Engineer: The target is YaaA, an S4 domain-containing protein from Bacillota: MIVKIHTQYITLGQFLKLAGLISTGGQARKFIEDNKILVNGAAAQQRGKKIHPGDLVIVNKNEYTVTR

The starting binder is a nanobody: EVQLVESGGGLVQPGGSLRLSCAASGSISNIIFKAWYRQAPGKGRELVAGISSSGNTYYADSVKGRFTISRDNAKNTLYLQMNSLRPEDTAVYYCAFIEYLPGEDLIEKYWGQGTLVTVSS

Co-folded model of the target and the binder:
Amino acid sequence: MIVKIHTQYITLGQFLKLAGLISTGGQARKFIEDNKILVNGAAAQQRGKKIHPGDLVIVNKNEYTVTR
Amino acid sequence: EVQLVESGGGLVQPGGSLRLSCAASGSISNIIFKAWYRQAPGKGRELVAGISSSGNTYYADSVKGRFTISRDNAKNTLYLQMNSLRPEDTAVYYCAFIEYLPGEDLIEKYWGQGTLVTVSS
């Protein structure tokens, strides 16, 4: 799945909302606690983690490419 | 369990090329991410390139346009083609596989022993 952003980066919390994995930003912390999230192969556990164009995000087994 | 063995490192002049191989053995059915990392002396290990199970790729900015990650699933082998090599590419290169076990909600990371690449005149 492709997630298009219009900024230099978004946070992990913003990514989850934009990707349709959560409905509100307040859901981000619980989602991160309940799922395995990799950003470029590294575990991501902070809703403030910056995600840039070109990053590969894997949520459990689902893959997302971030573009501008 | 997965065992990884890297090969293809060596001494090369600036501007030269090398192709690294990573042979995998054991169970690889749940691997979601395969990657090359490198570690220069006195520095931390950094991600160089990665490829997902679907074939989506990532490259560090320092290697974009010069390095190409690829795989041969039939041979259980991961490759890194390194072109236009520079002295700052000198490092031990490590192959890594990441396994996701959804029934156990568990991430496992497997490492090879590394292969040395030296770029020097």

Where does it sit?

Analyst: On target strands carrying Leu38, Leu56, Ile58 and Glu63, and loops carrying Lys36, Asn40 and Gly41. With both chains numbered sequentially, the binder's CDR1 lies over the hydrophobic residues, CDR2 meets Glu63, and CDR3 reaches Lys36. All structures and binding effects here are computed, and would need confirming by experiment.

Engineer: The first candidate is S54I. Binder Ser54 hydrogen-bonds to target Glu63 through both backbone and side chain.

Analyst: It ranks far worse, with no reliable binding pose. A branched, hydrophobic side chain probably crowds this polar spot beside the carboxylate.

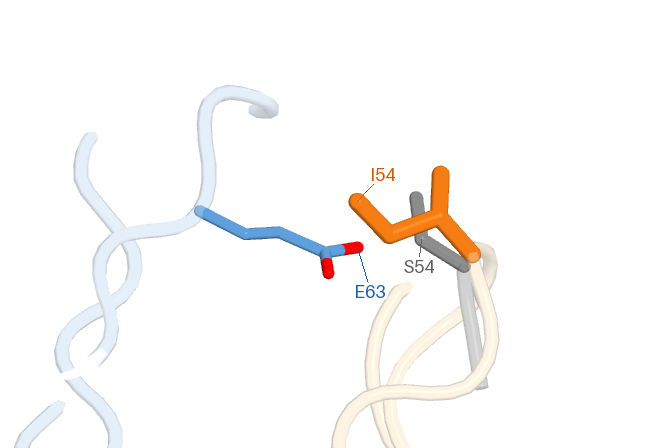
S54I beside target Glu63, with the old side chain gray, the new one orange and target residues blue. In every panel, a dashed line is a polar contact in that particular model; the description keeps to bonds found in a majority of the models.

Engineer: What about Y58F? Binder Tyr58 rests against target Asn40.

Analyst: Computed binding is essentially unchanged, so the parent sequence stays. Phenylalanine touches Asn40 as well as target Gly54 and Asp55, suggesting that the hydroxyl is dispensable.

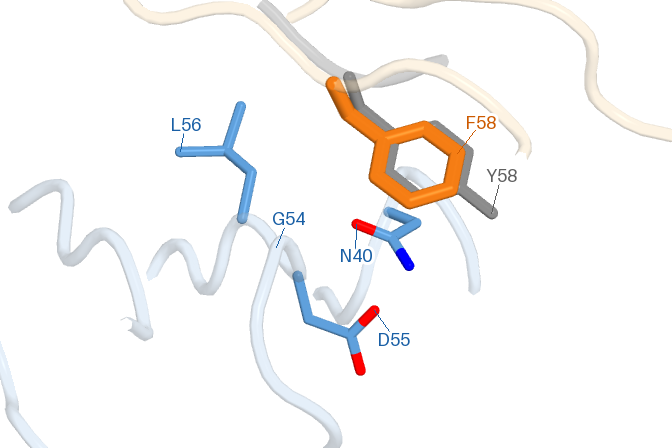
Y58F with target Asn40, Gly54, Asp55 and Leu56.

Engineer: And F33T/D105Q? Binder Phe33 covers target Asn40, Gly41, Leu56 and Ile58, while Asp105 grazes target Lys36.

Analyst: That is a large predicted loss, and no convincing complex forms. Threonine probably cannot fill the ring's space, though the two mutations aren't separated.

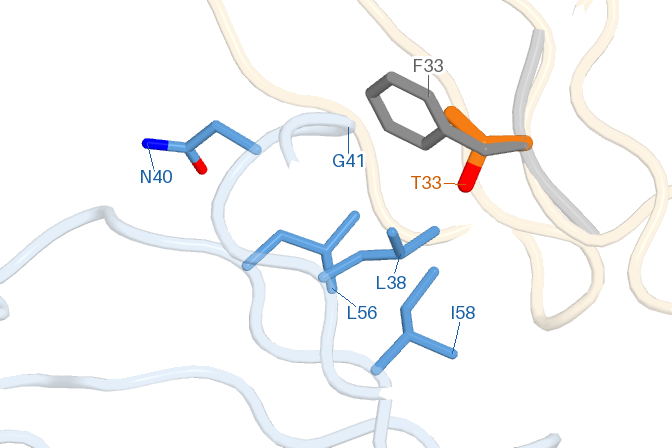
F33T laid onto the parent's pose, with target Leu38, Asn40, Gly41, Leu56 and Ile58.

Engineer: Take I32M/Y100H. Binder Ile32 touches target Leu38. Tyr100 lies against target Lys36, Asn60 and Lys61, and hydrogen-bonds to Asn60.

Analyst: Predicted affinity decreases. Met32 still meets Leu38, but His100 keeps only Lys36, and binder Phe33 and Ile98 lose contacts too. The smaller ring may leave the interface looser, and methionine could share the blame.

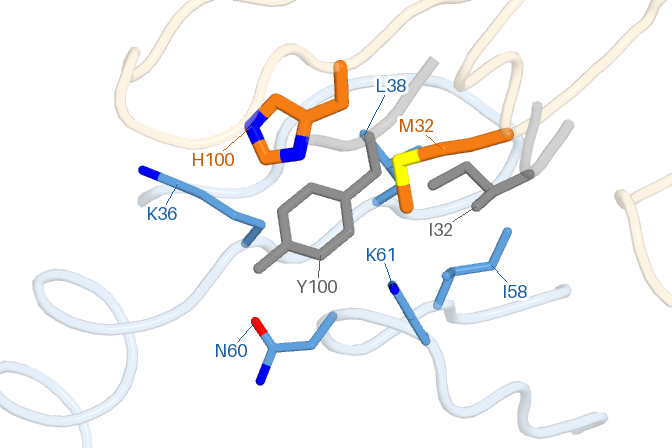
I32M/Y100H with target Lys36, Leu38, Ile58, Asn60 and Lys61.

Engineer: How does F33D/I107V fare? It replaces the ring over target Leu56 and Ile58, and an isoleucine touching target Lys36.

Analyst: Computed binding goes down sharply, leaving no trustworthy pose. Burying a charge against hydrophobic residues is the likely cost. Both candidates lacking Phe33 fare this way, although each carries a second mutation.

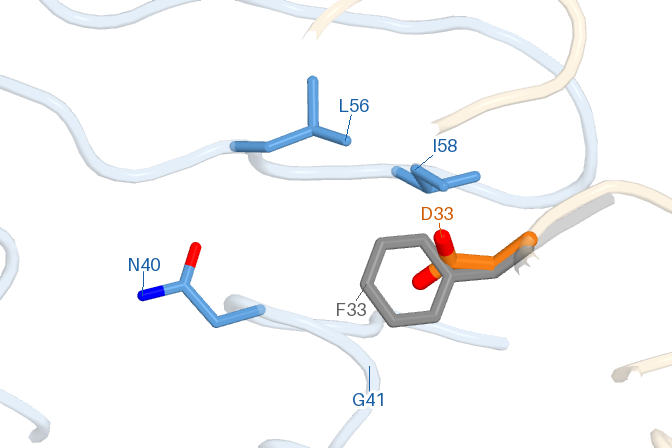
F33D with target Asn40, Gly41, Leu56 and Ile58.

Engineer: What does D105N do? The aspartate only brushes target Lys36.

Analyst: It ranks better and becomes the parent sequence. Asn105 packs against Lys36 and hydrogen-bonds to the backbone of target Asp34. An amide can donate a hydrogen bond where a carboxylate cannot, and removing the charge may ease the approach to Asp34.

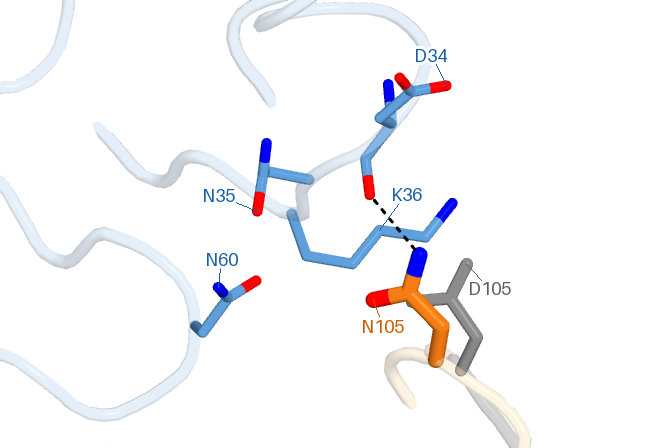
D105N with target Asp34, Asn35, Lys36 and Asn60.

Engineer: Next is S52G/I107P. Binder Ser52 contacts and hydrogen-bonds to target Glu63, and Ile107 leans on target Lys36.

Analyst: Predicted affinity increases, and both mutations are carried forward. Gly52 only skims target Leu56 and Glu63, while Pro107 settles on target Leu38 and Ala43. Binder Leu101 and Glu104 gain backbone hydrogen bonds to Lys36, though Ser54 trades its side-chain bond to Glu63 for packing, and Ile32 and Ile98 lose some contact. Proline may reshape CDR3 helpfully, but neither mutation can be credited alone.

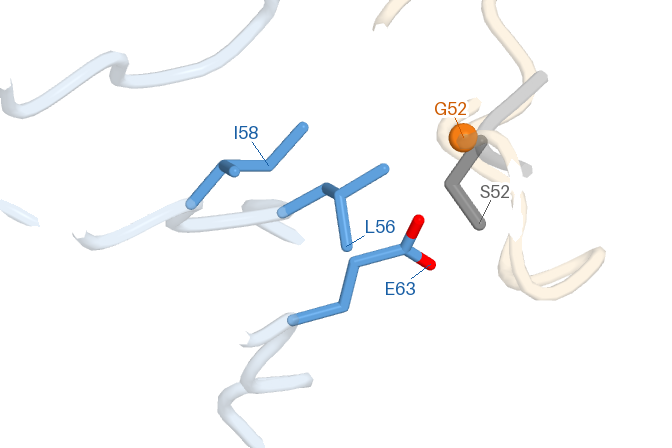
S52G with target Leu56, Ile58 and Glu63.

Engineer: Consider N56G/L101I. Binder Asn56 hydrogen-bonds to target Glu63, and Leu101 makes that backbone bond to Lys36.

Analyst: It ranks about level, and neither mutation is kept. Gly56 bonds to Glu63 through its backbone, and Ile101 preserves the Lys36 bond. Backbone bonds can survive a side-chain swap, which may explain the tolerance.

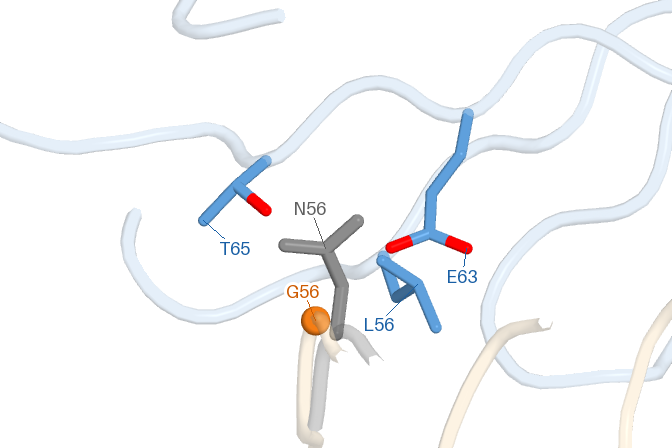
N56G with target Leu56, Glu63 and Thr65.

Engineer: What happens with G52H? The glycine is in faint contact with target Leu56 and Glu63.

Analyst: It is computed to be strongly unfavorable, with no dependable pose. There is probably no room for a ring where CDR2 approaches the target strands.

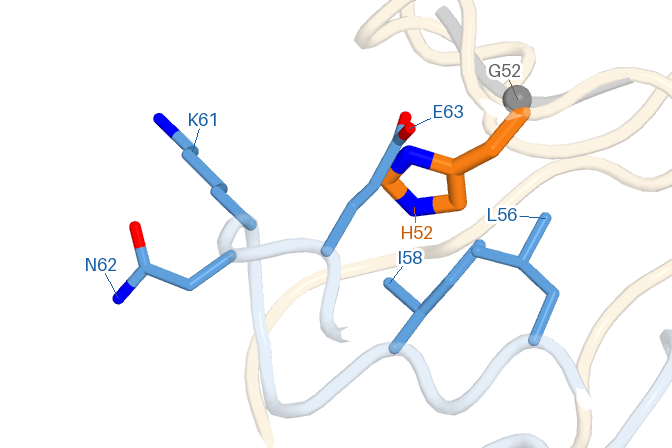
G52H laid onto the parent's pose, with target Leu56, Ile58, Lys61, Asn62 and Glu63.

Engineer: And Y58E/Y100R? In the parent sequence, Tyr58 spans target Asn40, Gly54 and Asp55, and Tyr100 touches target Lys36 and Asn60.

Analyst: Predicted affinity decreases steeply, and the binder has no credible placement. Each ring gives way to a charge that could be repelled, glutamate by Asp55 and arginine by Lys36. Either might be responsible.

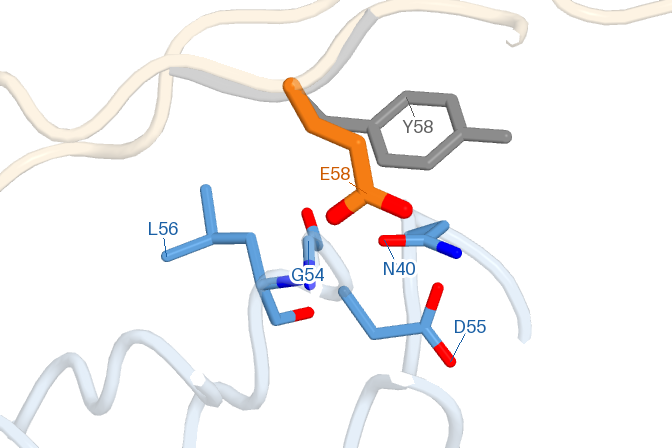
Y58E laid onto the parent's pose, with target Asn40, Gly54, Asp55 and Leu56.

Engineer: Now L106W/P107W. Binder Leu106 lightly touches target Ala43 and Gln45, and Pro107 sits on Leu38 and Ala43.

Analyst: This candidate ranks much worse. Trp107 spreads over target Lys36, Ile37, Leu38 and Ala43, while Trp106 just grazes Lys36. However, binder Leu101 and Glu104 lose their backbone bonds to Lys36, so the added bulk seems to displace the loop.

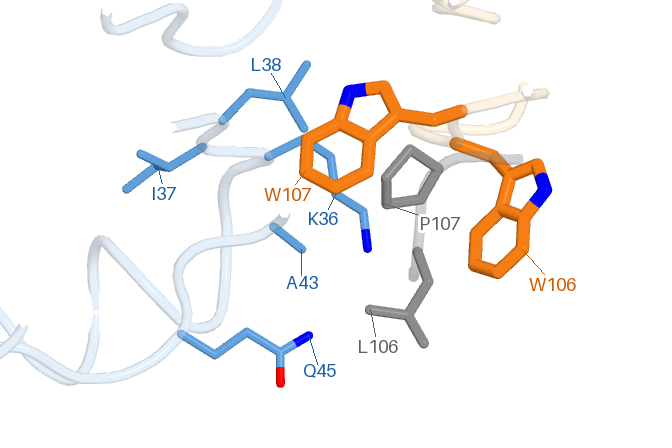
L106W/P107W with target Lys36, Ile37, Leu38, Ala43 and Gln45.

Engineer: What about G52S/E104G? Gly52 skims target Leu56 and Glu63, and Glu104 has a backbone bond to target Lys36.

Analyst: Computed binding goes down. Ser52 regains its hydrogen bond to Glu63, but binder Ser53 loses its backbone bond there, and Gly104 hardly reaches Lys36. A shifted CDR2 or a floppier CDR3 could account for it.

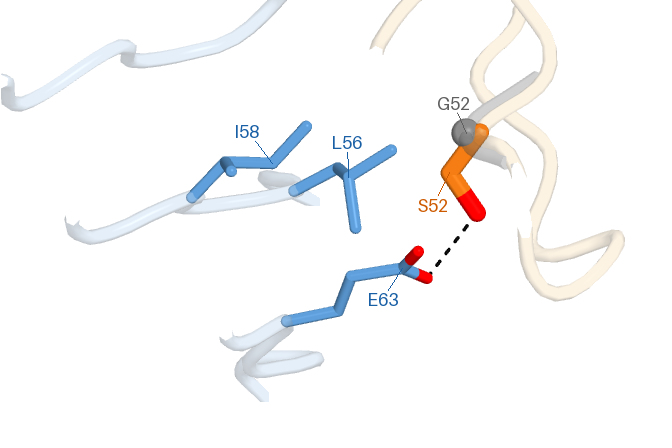
G52S with target Leu56, Ile58 and Glu63.

Engineer: How about S53Q/N56V? Both binder residues hydrogen-bond to target Glu63, Ser53 through backbone and side chain.

Analyst: The predicted loss is large. Gln53 keeps only the backbone bond, and Val56 packs against target Leu56 instead. Although Ser54 regains a side-chain bond, Glu63 probably ends up less well held.

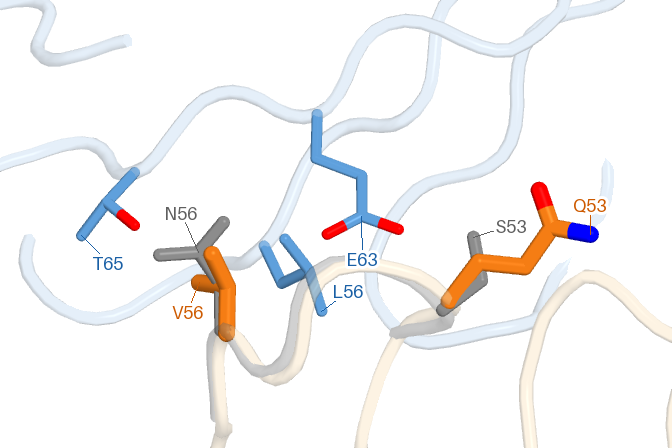
S53Q/N56V with target Leu56, Glu63 and Thr65.

Engineer: Then G52E, again replacing the glycine near target Leu56 and Glu63?

Analyst: It ranks far worse, and no pose is convincing. Glutamate likely meets the same space limit as histidine, while also bringing a negative charge next to Glu63.

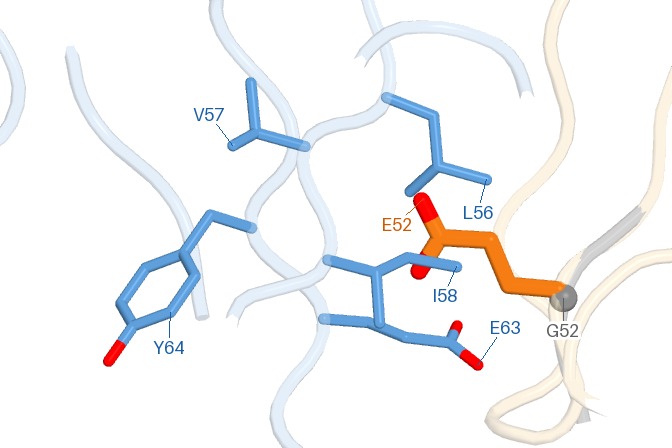
G52E laid onto the parent's pose, with target Leu56, Val57, Ile58, Glu63 and Tyr64.

Engineer: Take N56T/Y58N. Binder Asn56 bonds to target Glu63, and Tyr58 covers target Asn40, Gly54 and Asp55.

Analyst: The pair is computed to be very unfavorable. Yet Thr56 hydrogen-bonds to Glu63, Asn58 hydrogen-bonds to Asn40, and both touch target Leu56. Those contacts don't explain the drop, though losing the ring's broad surface may contribute.

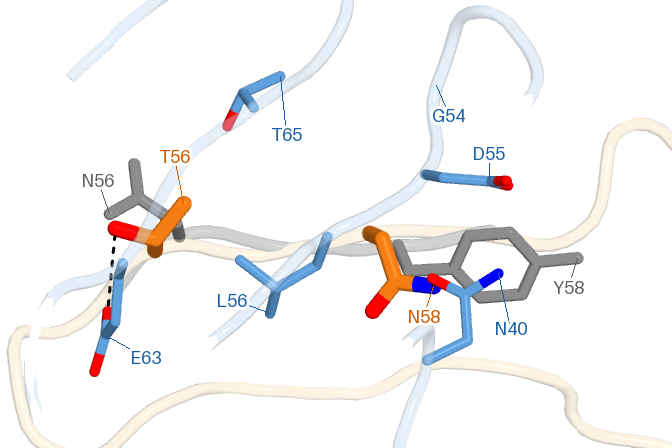
N56T/Y58N with target Asn40, Gly54, Asp55, Leu56, Glu63 and Thr65.

Engineer: And G52N/S54G? Gly52 has only its light contacts, while Ser54 packs against target Glu63 and bonds to it through the backbone.

Analyst: Computed binding goes down a long way, without a reliable pose. Asparagine fits the pattern of crowding at binder position 52, although glycine at 54 could also loosen the turn.

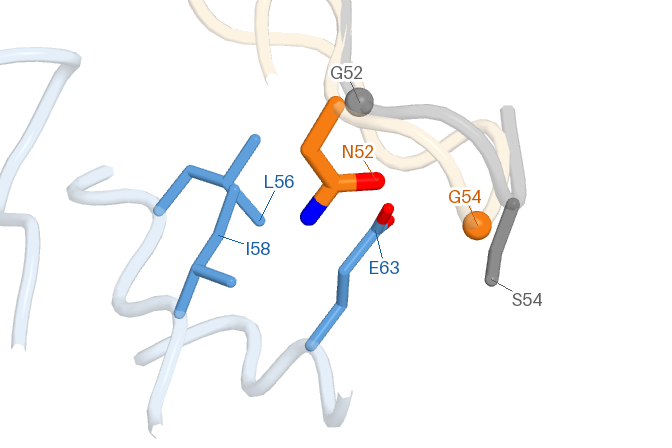
G52N/S54G laid onto the parent's pose, with target Leu56, Ile58 and Glu63.

Engineer: What of N56M/Y58Q, replacing the asparagine bonded to target Glu63 and the ring over Asn40, Gly54 and Asp55?

Analyst: It is a predicted loss. Met56 reaches target Met1, Leu56, Glu63 and Tyr64 but makes no hydrogen bond, and Gln58 retains only Asn40. The extra packing apparently cannot make up for the bond and the ring.

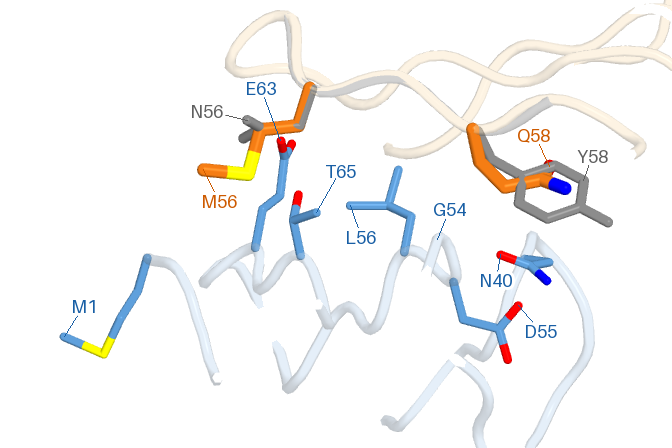
N56M/Y58Q with target Met1, Asn40, Gly54, Asp55, Leu56, Glu63 and Thr65.

Engineer: Consider Y100W/E104S. Binder Tyr100 touches target Lys36 and Asn60, and Glu104 has its backbone bond to Lys36.

Analyst: Predicted affinity increases, and this becomes the parent sequence. Trp100 leaves Asn60 and lies across target Lys36, Ile37, Leu38 and Ala43. Ser104 only brushes Lys36, and binder Asn56 adds a backbone bond to Glu63. The broad indole plausibly buries more hydrophobic surface, but its effect isn't separated from the serine's.

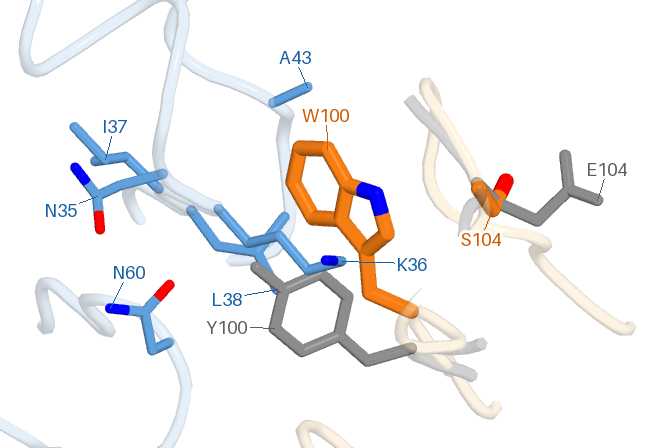
Y100W/E104S with target Asn35, Lys36, Ile37, Leu38, Ala43 and Asn60.

Engineer: Which design is best overall?

Analyst: That last candidate, carrying S52G/Y100W/E104S/D105N/I107P. It ranks far better than the start, with a confidently predicted interface: EVQLVESGGGLVQPGGSLRLSCAASGSISNIIFKAWYRQAPGKGRELVAGIGSSGNTYYADSVKGRFTISRDNAKNTLYLQMNSLRPEDTAVYYCAFIEWLPGSNLPEKYWGQGTLVTVSS

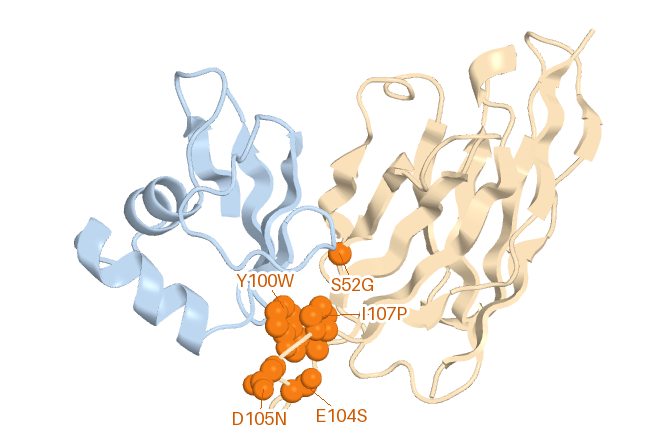
The final complex, with the target pale blue, the binder pale orange and side chains that differ from the start as orange spheres.

Engineer: So what does this target want from a binder?

Analyst: The predictions favor aromatic rings at three binder positions: Phe33 over target Asn40, Gly41, Leu56 and Ile58; tyrosine or phenylalanine at 58 against target Asn40, Gly54 and Asp55; and Trp100 across target Lys36, Ile37, Leu38 and Ala43. Binder Ile32 and Pro107 add packing on Leu38, and neutral asparagine is preferred to aspartate at 105.

Around target Glu63, they favor a compact CDR2, with glycine at 52 and backbone hydrogen bonds from Ser53, Ser54 and Asn56, where glycine also appears tolerated.

They disfavor anything larger than serine at 52, a bulky hydrophobic residue at 54, paired tryptophans at 106 and 107, and smaller polar or charged replacements for the rings. Much of that evidence comes from paired mutations, so the individual preferences remain inferences.